Client: The target is a response regulator receiver domain-containing protein from Nitrosomonadaceae, with this sequence: MQTVTVAIADTNPGRRTKLEQCLRNGQGIEVLTNVMVNGNHMTLSHQSELHASVAAVEDIIARISRFKPRILFIHLDPSDDANFTLLDALRHRCPETFVVLLTDKSIPEEHILEALANGARGYLSHEADPFYFLKAVRVVDSGEIWATRKMLGKIMDRVLH

The starting design is an 84-residue minibinder: SKIIKKAKKQYRKHFKAFKENSDDDDDDDDEEWKKLEKAFKKVNKKFLKKLKGIKDKEEYERDLKTLERYWEFFQFFFKNWANQ

In silico complex, binder last:
């Protein structure tokens, strides 16, 4: 049985549990719940505790390096620029893990393009139909990017610029 | 290298034409992206041949790797475009 392992990095337990339940309905998907224990994850908007933000990134990197999930869903708040620090660290230090971004807000395309340029393999709204989460797992596991044709075109523009 | 800059410029020209000819209706998108893929294959073949004129071995190998990386990305793009 070929199983795709999935971890979720989201400090909101309701969103995390909802996505976990959705993914567990998928054939061949194993959710690694003990990888992302909520506790020491700092919001990256804590400007007075920059050292704590670095510690949260290191904690996530250590957990992902240990458990090596095939796919990691990460919640990103587009208003928090420090999230790209985590993406960059994952790209360099955990290259075997494919990153899929989640958000609960409309995100400017520019932020999505930057995330994909930094190695993310997909982007979804938390409010997307559960079918699309399951499909995204299959697409990303196959080594493809979960992105629209409009987004693919913008990536090509960046490559050819 | 000048060869790589020229190749990139020709890829940009074809991609710009592809974007201008694409319709929101999707009826012609299958034909347009296939035309783009054919054009990209021709550019890749053309510039792979031009690389053979490079006399410096290290310059040849660097430019070859660059063209190969572009081609790998283009195949990835077309596969994902077609799967939409």
């Amino acid at each position: 049985m070929q199983t795709v392992t999935v971890a979720i990095a989201d400090t909101n337990p309701g969103r995390r549990t909802k996505l976990e339940q959705c993914l567990r309905n998928g054939q061949g998907i194993e959710v690694l719940t003990n990888v992302m224990v909520n506790g020491n994850h700092m919001t990256l908007s804590h400007q007075s505790e920059l050292h704590a933000s670095v510690a949260a990134v290191e904690d996530i990197i250590a957990r992902i390096s240990r458990f090596k999930p095939r796919i990691l869903f990460i919640h990103l708040d587009p208003s928090d620029d420090a999230n790209f620090t985590l993406l960059d660290a994952l790209r360099h230090r955990c290259p075997e893990t494919f990153v899929v971004l989640l958000t609960d807000k409309s995100i400017p395309e520019e932020h999505i393009l930057e995330a994909l340029a930094n190695g993310a393999r997909g982007y979804l709204s938390h409010e997307a139909d559960p079918f699309y989460f399951l499909k995204a797992v299959r697409v990303v596991d196959s080594g493809e990017i979960w992105a629209t044709r409009k987004m693919l075109g913008k990536i090509m523009d960046r490559v050819l610029h | 290298s000048k060869i790589i800059k020229k190749a990139k410029k020709q890829y940009r020209k074809h991609f710009k034409a592809f974007k201008e000819n694409s319709d929101d209706d999707d009826d012609d998108d299958d034909e347009e992206w296939k035309k783009l893929e054919k054009a990209f294959k021709k550019v890749n073949k053309k510039f792979l041949k031009k690389l053979k004129g490079i006399k410096d071995k290290e310059e040849y190998e660097r430019d070859l790797k660059t063209l190969e990386r572009y081609w790998e990305f283009f195949q990835f793009f077309f596969k994902n475009w077609a799967n939409q």

Where do they meet?

Consultant: Mainly along a target helix bearing Arg149, Leu152, Met156, Asp157 and Leu160, and the preceding loop around Glu144 and Ile145. The binder's first and third helices supply most contacts. All structures and binding outcomes here are computed from models, not measured.

Client: The first step is F76A. The binder's Phe76 rests against the target's Ile145. What happens when it shrinks?

Consultant: Predicted binding is unchanged. Ala76 makes no steady target contact, but the binder's Phe73 now reaches Ile145, which may compensate. The starting design remains the parent sequence, against which replacements are compared.

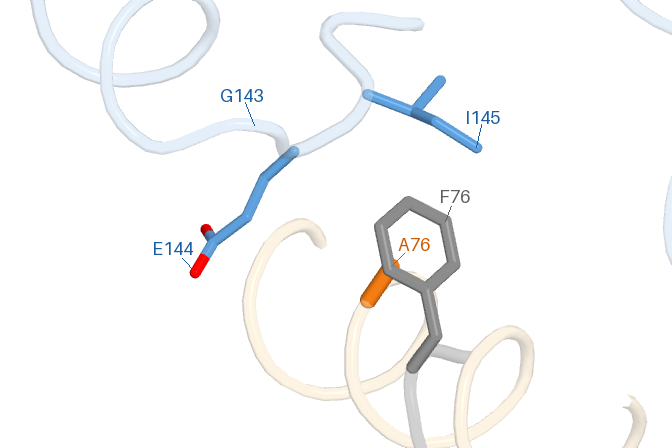
F76A beside the target's Gly143, Glu144 and Ile145, with the old side chain gray, the new one orange and target residues blue. Each close-up shows one of several predicted models, with close polar atoms joined by dashes; only those that persist from model to model count as bonds in the text.

Client: What about Y11E? Tyr11, in the binder's first helix, packs against the target's Leu160.

Consultant: Computed binding goes down sharply. The model cannot place this variant with confidence, so its contacts are unknown. A charged glutamate is probably a poor substitute for a ring covering a hydrophobic leucine.

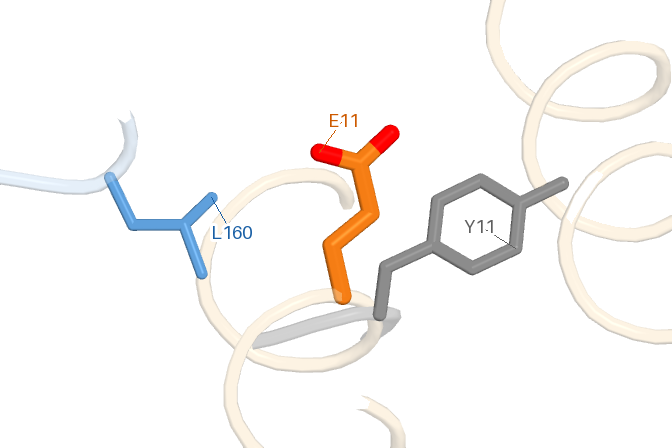
Y11E with the target's Leu160.

Client: F40L changes the binder's second helix, where Phe40 touches the target's Met156.

Consultant: That design is less likely to bind, by the model, and no reliable pose emerges. Leucine is still hydrophobic, so the ring's size or shape may matter, either for reaching Met156 or for supporting the binder's fold.

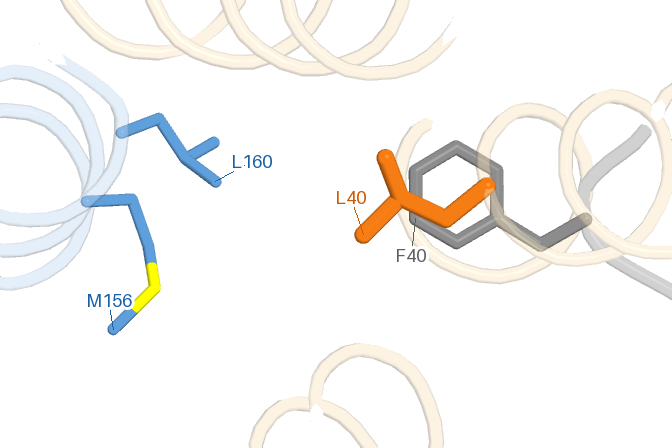
F40L near the target's Met156 and Leu160.

Client: And W81D? The binder's Trp81 lies against the target's Arg149 and Leu152, and its backbone hydrogen-bonds to Arg149.

Consultant: Predicted binding stays about level. Asp81 instead touches the target's Glu144, bringing like charges together, while the binder's Phe76 gains contact with the target's Arg121. These contacts do not readily explain the tolerance. The parent keeps tryptophan.

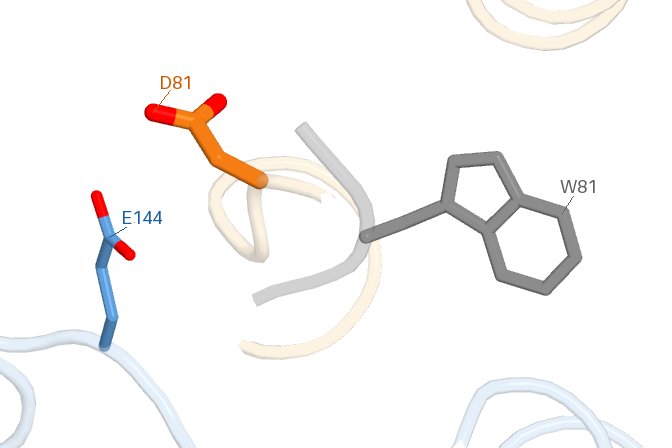
W81D by the target's Glu144, with the old binder overlaid on the new pose.

Client: Q84N shortens the binder's terminal residue, which hydrogen-bonds to the target's Ala147 backbone and leans on Arg149.

Consultant: Computed binding hardly moves. Asn84 only grazes those two residues, suggesting that this parent depends little on the glutamine's contacts. Gln84 stays.

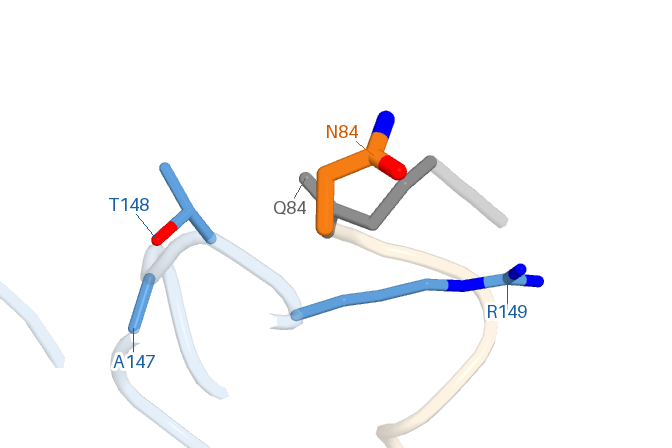
Q84N alongside the target's Ala147, Thr148 and Arg149.

Client: In the binder's first helix, Arg12 packs against the target's Leu160 and hydrogen-bonds to its backbone. What does R12M do?

Consultant: It is expected to bind about as well as the parent, and is not kept. Met12 preserves the packing without the hydrogen bond, and the binder's Phe15 loses touch with Leu160. A long nonpolar chain may be enough here.

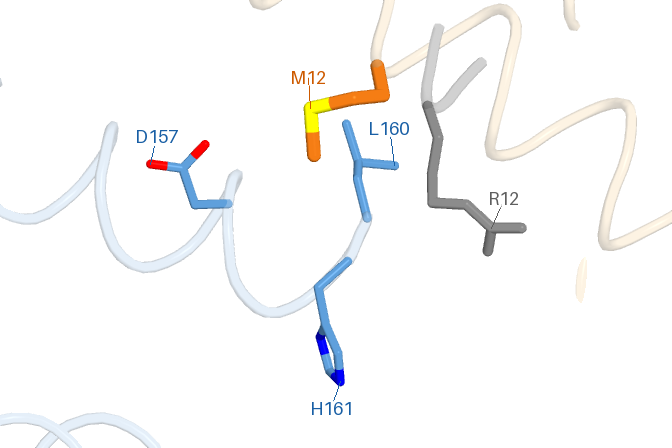
R12M with the target's Asp157, Leu160 and His161.

Client: N21A alters a first-helix residue with no consistent target contact. How does it fare?

Consultant: The model sees no real change in binding. Ala21 also stays clear of the target, which probably explains the indifference. Asn21 is retained.

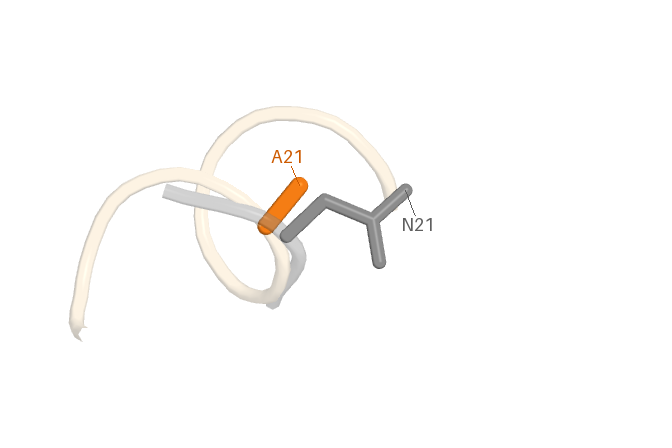
N21A, with the old binder overlaid on the new pose and no target residue near enough to draw.

Client: F15Y adds a hydroxyl to the binder ring that sits on the target's Gly153, Met156 and Leu160.

Consultant: Predicted binding is essentially the same. Tyr15 loses Gly153 but still covers Met156 and Leu160, so either ring seems to serve. The parent sequence is still the starting design.

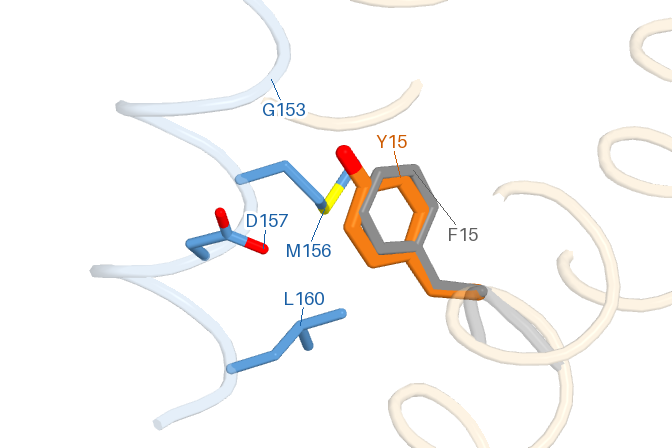
F15Y against the target's Gly153, Met156, Asp157 and Leu160, with the old binder overlaid on the new pose.

Client: What of N80S, in the binder's third helix? Asn80 hydrogen-bonds to the target's Ile145 backbone and touches Leu152.

Consultant: This design is predicted to bind much more tightly, and becomes the parent sequence. Ser80 keeps both interactions. The binder's Phe73 gains the target's Ile145 and Phe76 gains Phe98, although Phe15 loses Leu160 and the binder's Arg69 approaches the like-charged target Arg91. Plausibly, the smaller side chain lets the helix settle against the loop while preserving the hydrogen bond.

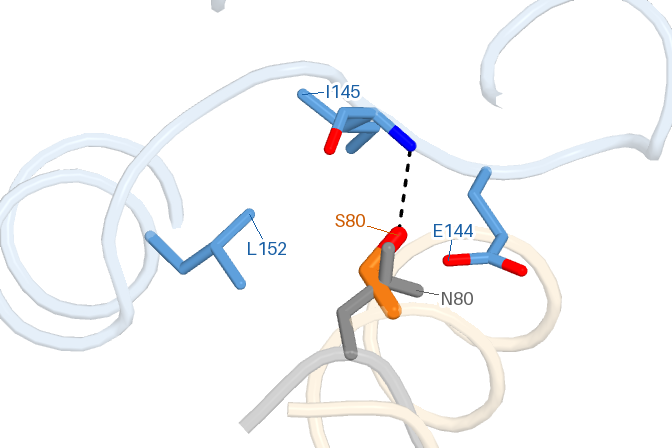
N80S among the target's Glu144, Ile145 and Leu152.

Client: How about K8Y? The binder's Lys8 lies along the target's Leu160 and hydrogen-bonds to the His161 backbone.

Consultant: Predicted binding is greatly reduced. Tyr8 keeps those contacts and adds a hydrogen bond to the Leu160 backbone, but the binder's Arg12 loses its own bond there. Despite some new packing elsewhere, the binder's Asp29 loses a salt bridge to the target's Arg149, and Tyr70 leaves the target's Val159. The ring may shift how the whole binder sits.

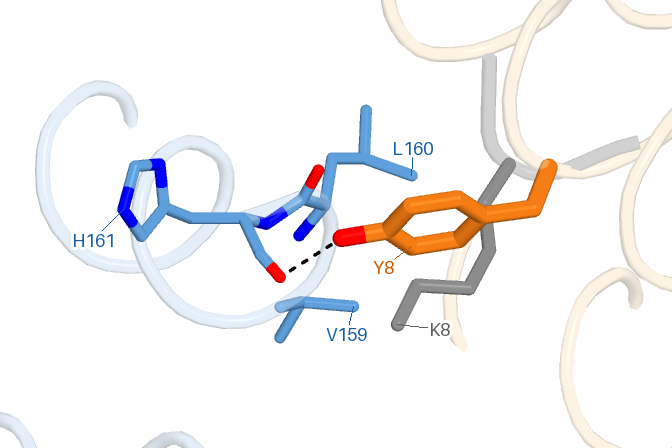
K8Y next to the target's Val159, Leu160 and His161.

Client: Now Q84F. In this parent, Gln84 hydrogen-bonds to the backbone of the target's Ala147 and Arg149, and packs against Thr148 and Arg149.

Consultant: Computed binding drops steeply. Phe84 touches the target's Trp146 and Arg149, but its side chain cannot make those hydrogen bonds. Since asparagine is tolerated in the starting design, polarity or modest size may matter more than glutamine's exact reach.

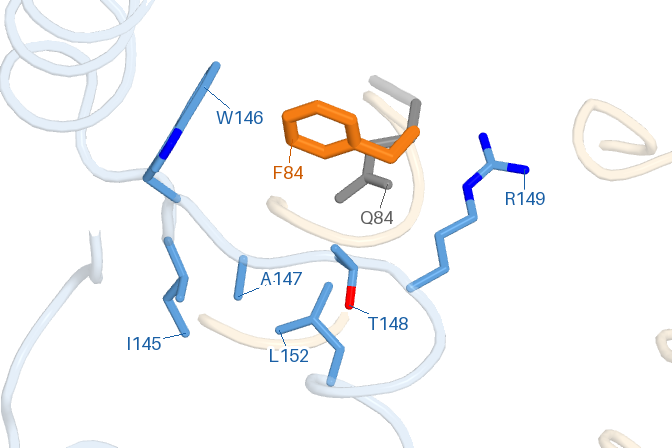
Q84F beside the target's Ile145, Trp146, Ala147, Thr148, Arg149 and Leu152.

Client: Suppose F76A is made with Ser80 present. The binder's Phe76 now contacts the target's Phe98, Arg121, Gly143, Glu144 and Ile145.

Consultant: Predicted binding is improved, and the design with both replacements becomes the parent sequence. Ala76 touches only Ile145. Perhaps the ring crowds the loop once Ser80 is in place, which would explain why the same replacement is neutral alongside Asn80. More contact does not necessarily mean a better fit.

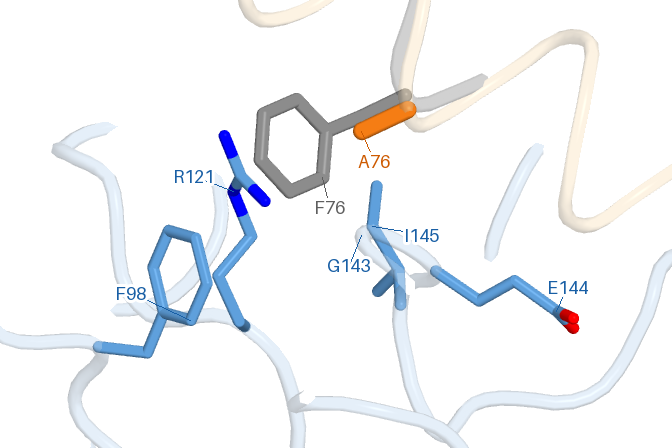
F76A with the target's Phe98, Arg121, Gly143, Glu144 and Ile145.

Client: K79Y is on the same binder helix. Lys79 hydrogen-bonds to the target's Ser142 backbone and rests on Glu144.

Consultant: The result is expected to be a far weaker binder. Tyr79 still touches Glu144, but the Ser142 bond is gone. Losing that bond, along with a positive charge beside an acidic residue, probably accounts for it.

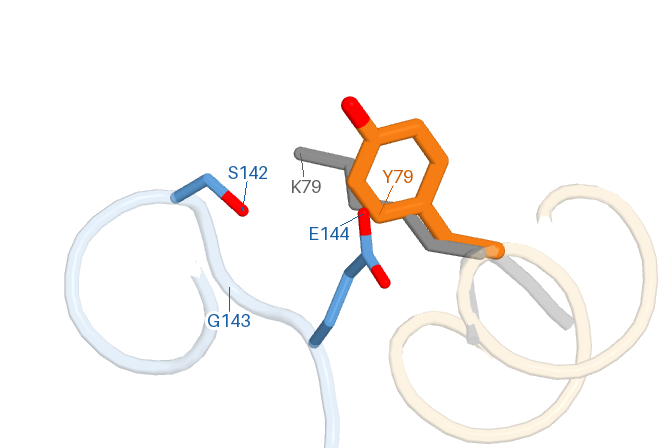
K79Y near the target's Ser142, Gly143 and Glu144.

Client: What does F74A do? Phe74, also in the third helix, packs against the target's Met156 and Leu160.

Consultant: By the model, it makes the design much less likely to bind. Ala74 has no lasting contact with the target. Removing the ring likely leaves a gap over the hydrophobic center of the site.

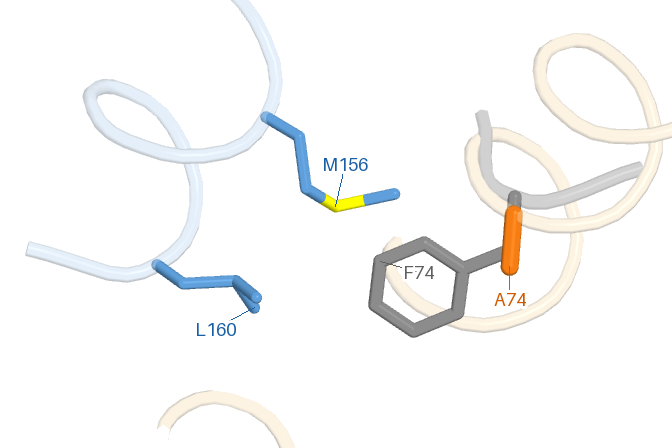
F74A opposite the target's Met156 and Leu160.

Client: And K8Y in the current parent, where Lys8 simply packs against the target's Leu160?

Consultant: Computed binding goes down, though less severely than before. Tyr8 touches Leu160 and hydrogen-bonds to the backbone of both Leu160 and His161, and the binder's Phe15 regains Leu160. Arg12 again loses its hydrogen bond, but that alone is an unlikely cause, given the neutral R12M. The contacts leave the decline partly unexplained.

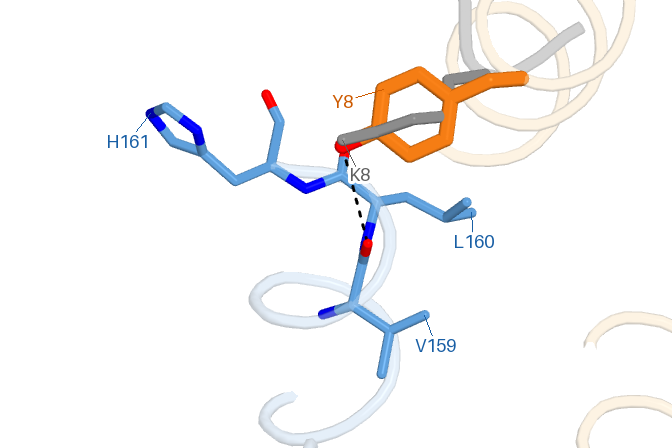
K8Y by the target's Val159, Leu160 and His161.

Client: E72M replaces a third-helix glutamate that only brushes the target's Arg121.

Consultant: Predicted binding holds steady. Met72 makes equally slight contact, so this position seems too peripheral for its charge to matter much. The parent keeps Glu72.

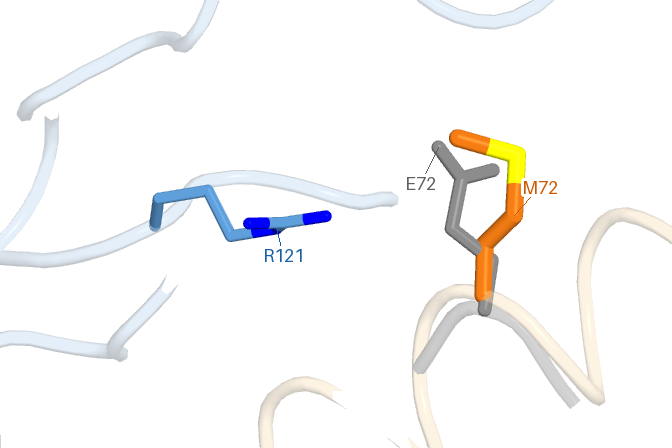
E72M with the target's Arg121.

Client: What about S80Y? The binder's Ser80 hydrogen-bonds to the target's Ile145 backbone and contacts Leu152.

Consultant: It is predicted to bind far more weakly. Tyr80 packs against Ile145 and Leu152, but hydrogen-bonds to the Ala147 backbone instead. The binder's Lys79, Trp81 and Gln84 lose their hydrogen bonds to the target's Ser142, Arg149 and Ala147, respectively. The bulky ring probably pushes this end of the helix out of place, consistent with serine outperforming asparagine.

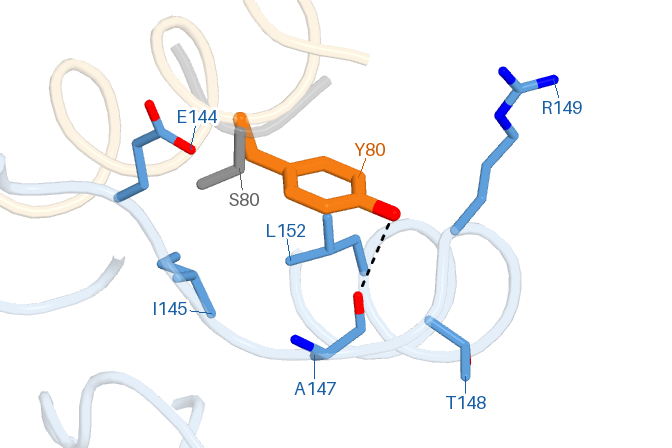
S80Y among the target's Glu144, Ile145, Ala147, Thr148, Arg149 and Leu152.

Client: Which design comes out best overall?

Consultant: The one carrying N80S and F76A. It has a confidently modelled interface and is expected to be a much stronger binder than the starting design. Its sequence is: SKIIKKAKKQYRKHFKAFKENSDDDDDDDDEEWKKLEKAFKKVNKKFLKKLKGIKDKEEYERDLKTLERYWEFFQAFFKSWANQ

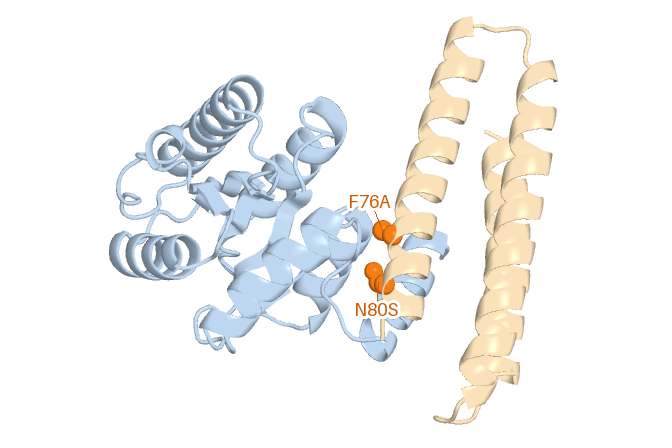
The whole final complex, with the target pale blue, the binder pale orange and the side chains that differ from the start as orange spheres.

Client: So what does this target want from a binder?

Consultant: The predictions favor aromatic cover for the target's Met156 and Leu160, from the binder's Tyr11, Phe40 and Phe74, with either phenylalanine or tyrosine at 15. The binder's Phe73 and Phe77 also pack against this helix, though neither is varied.

Beside the target's loop, they favor small side chains and backbone hydrogen bonds: serine at binder position 80, alanine at 76 once that serine is present, lysine at 79 and a polar amide at 84. Positions 12, 21, 72 and 81 tolerate the replacements tried. They disfavor charge in place of Tyr11, smaller side chains at 40 or 74, and aromatic rings at 8, 79, 80 or 84, even where a ring makes new contacts.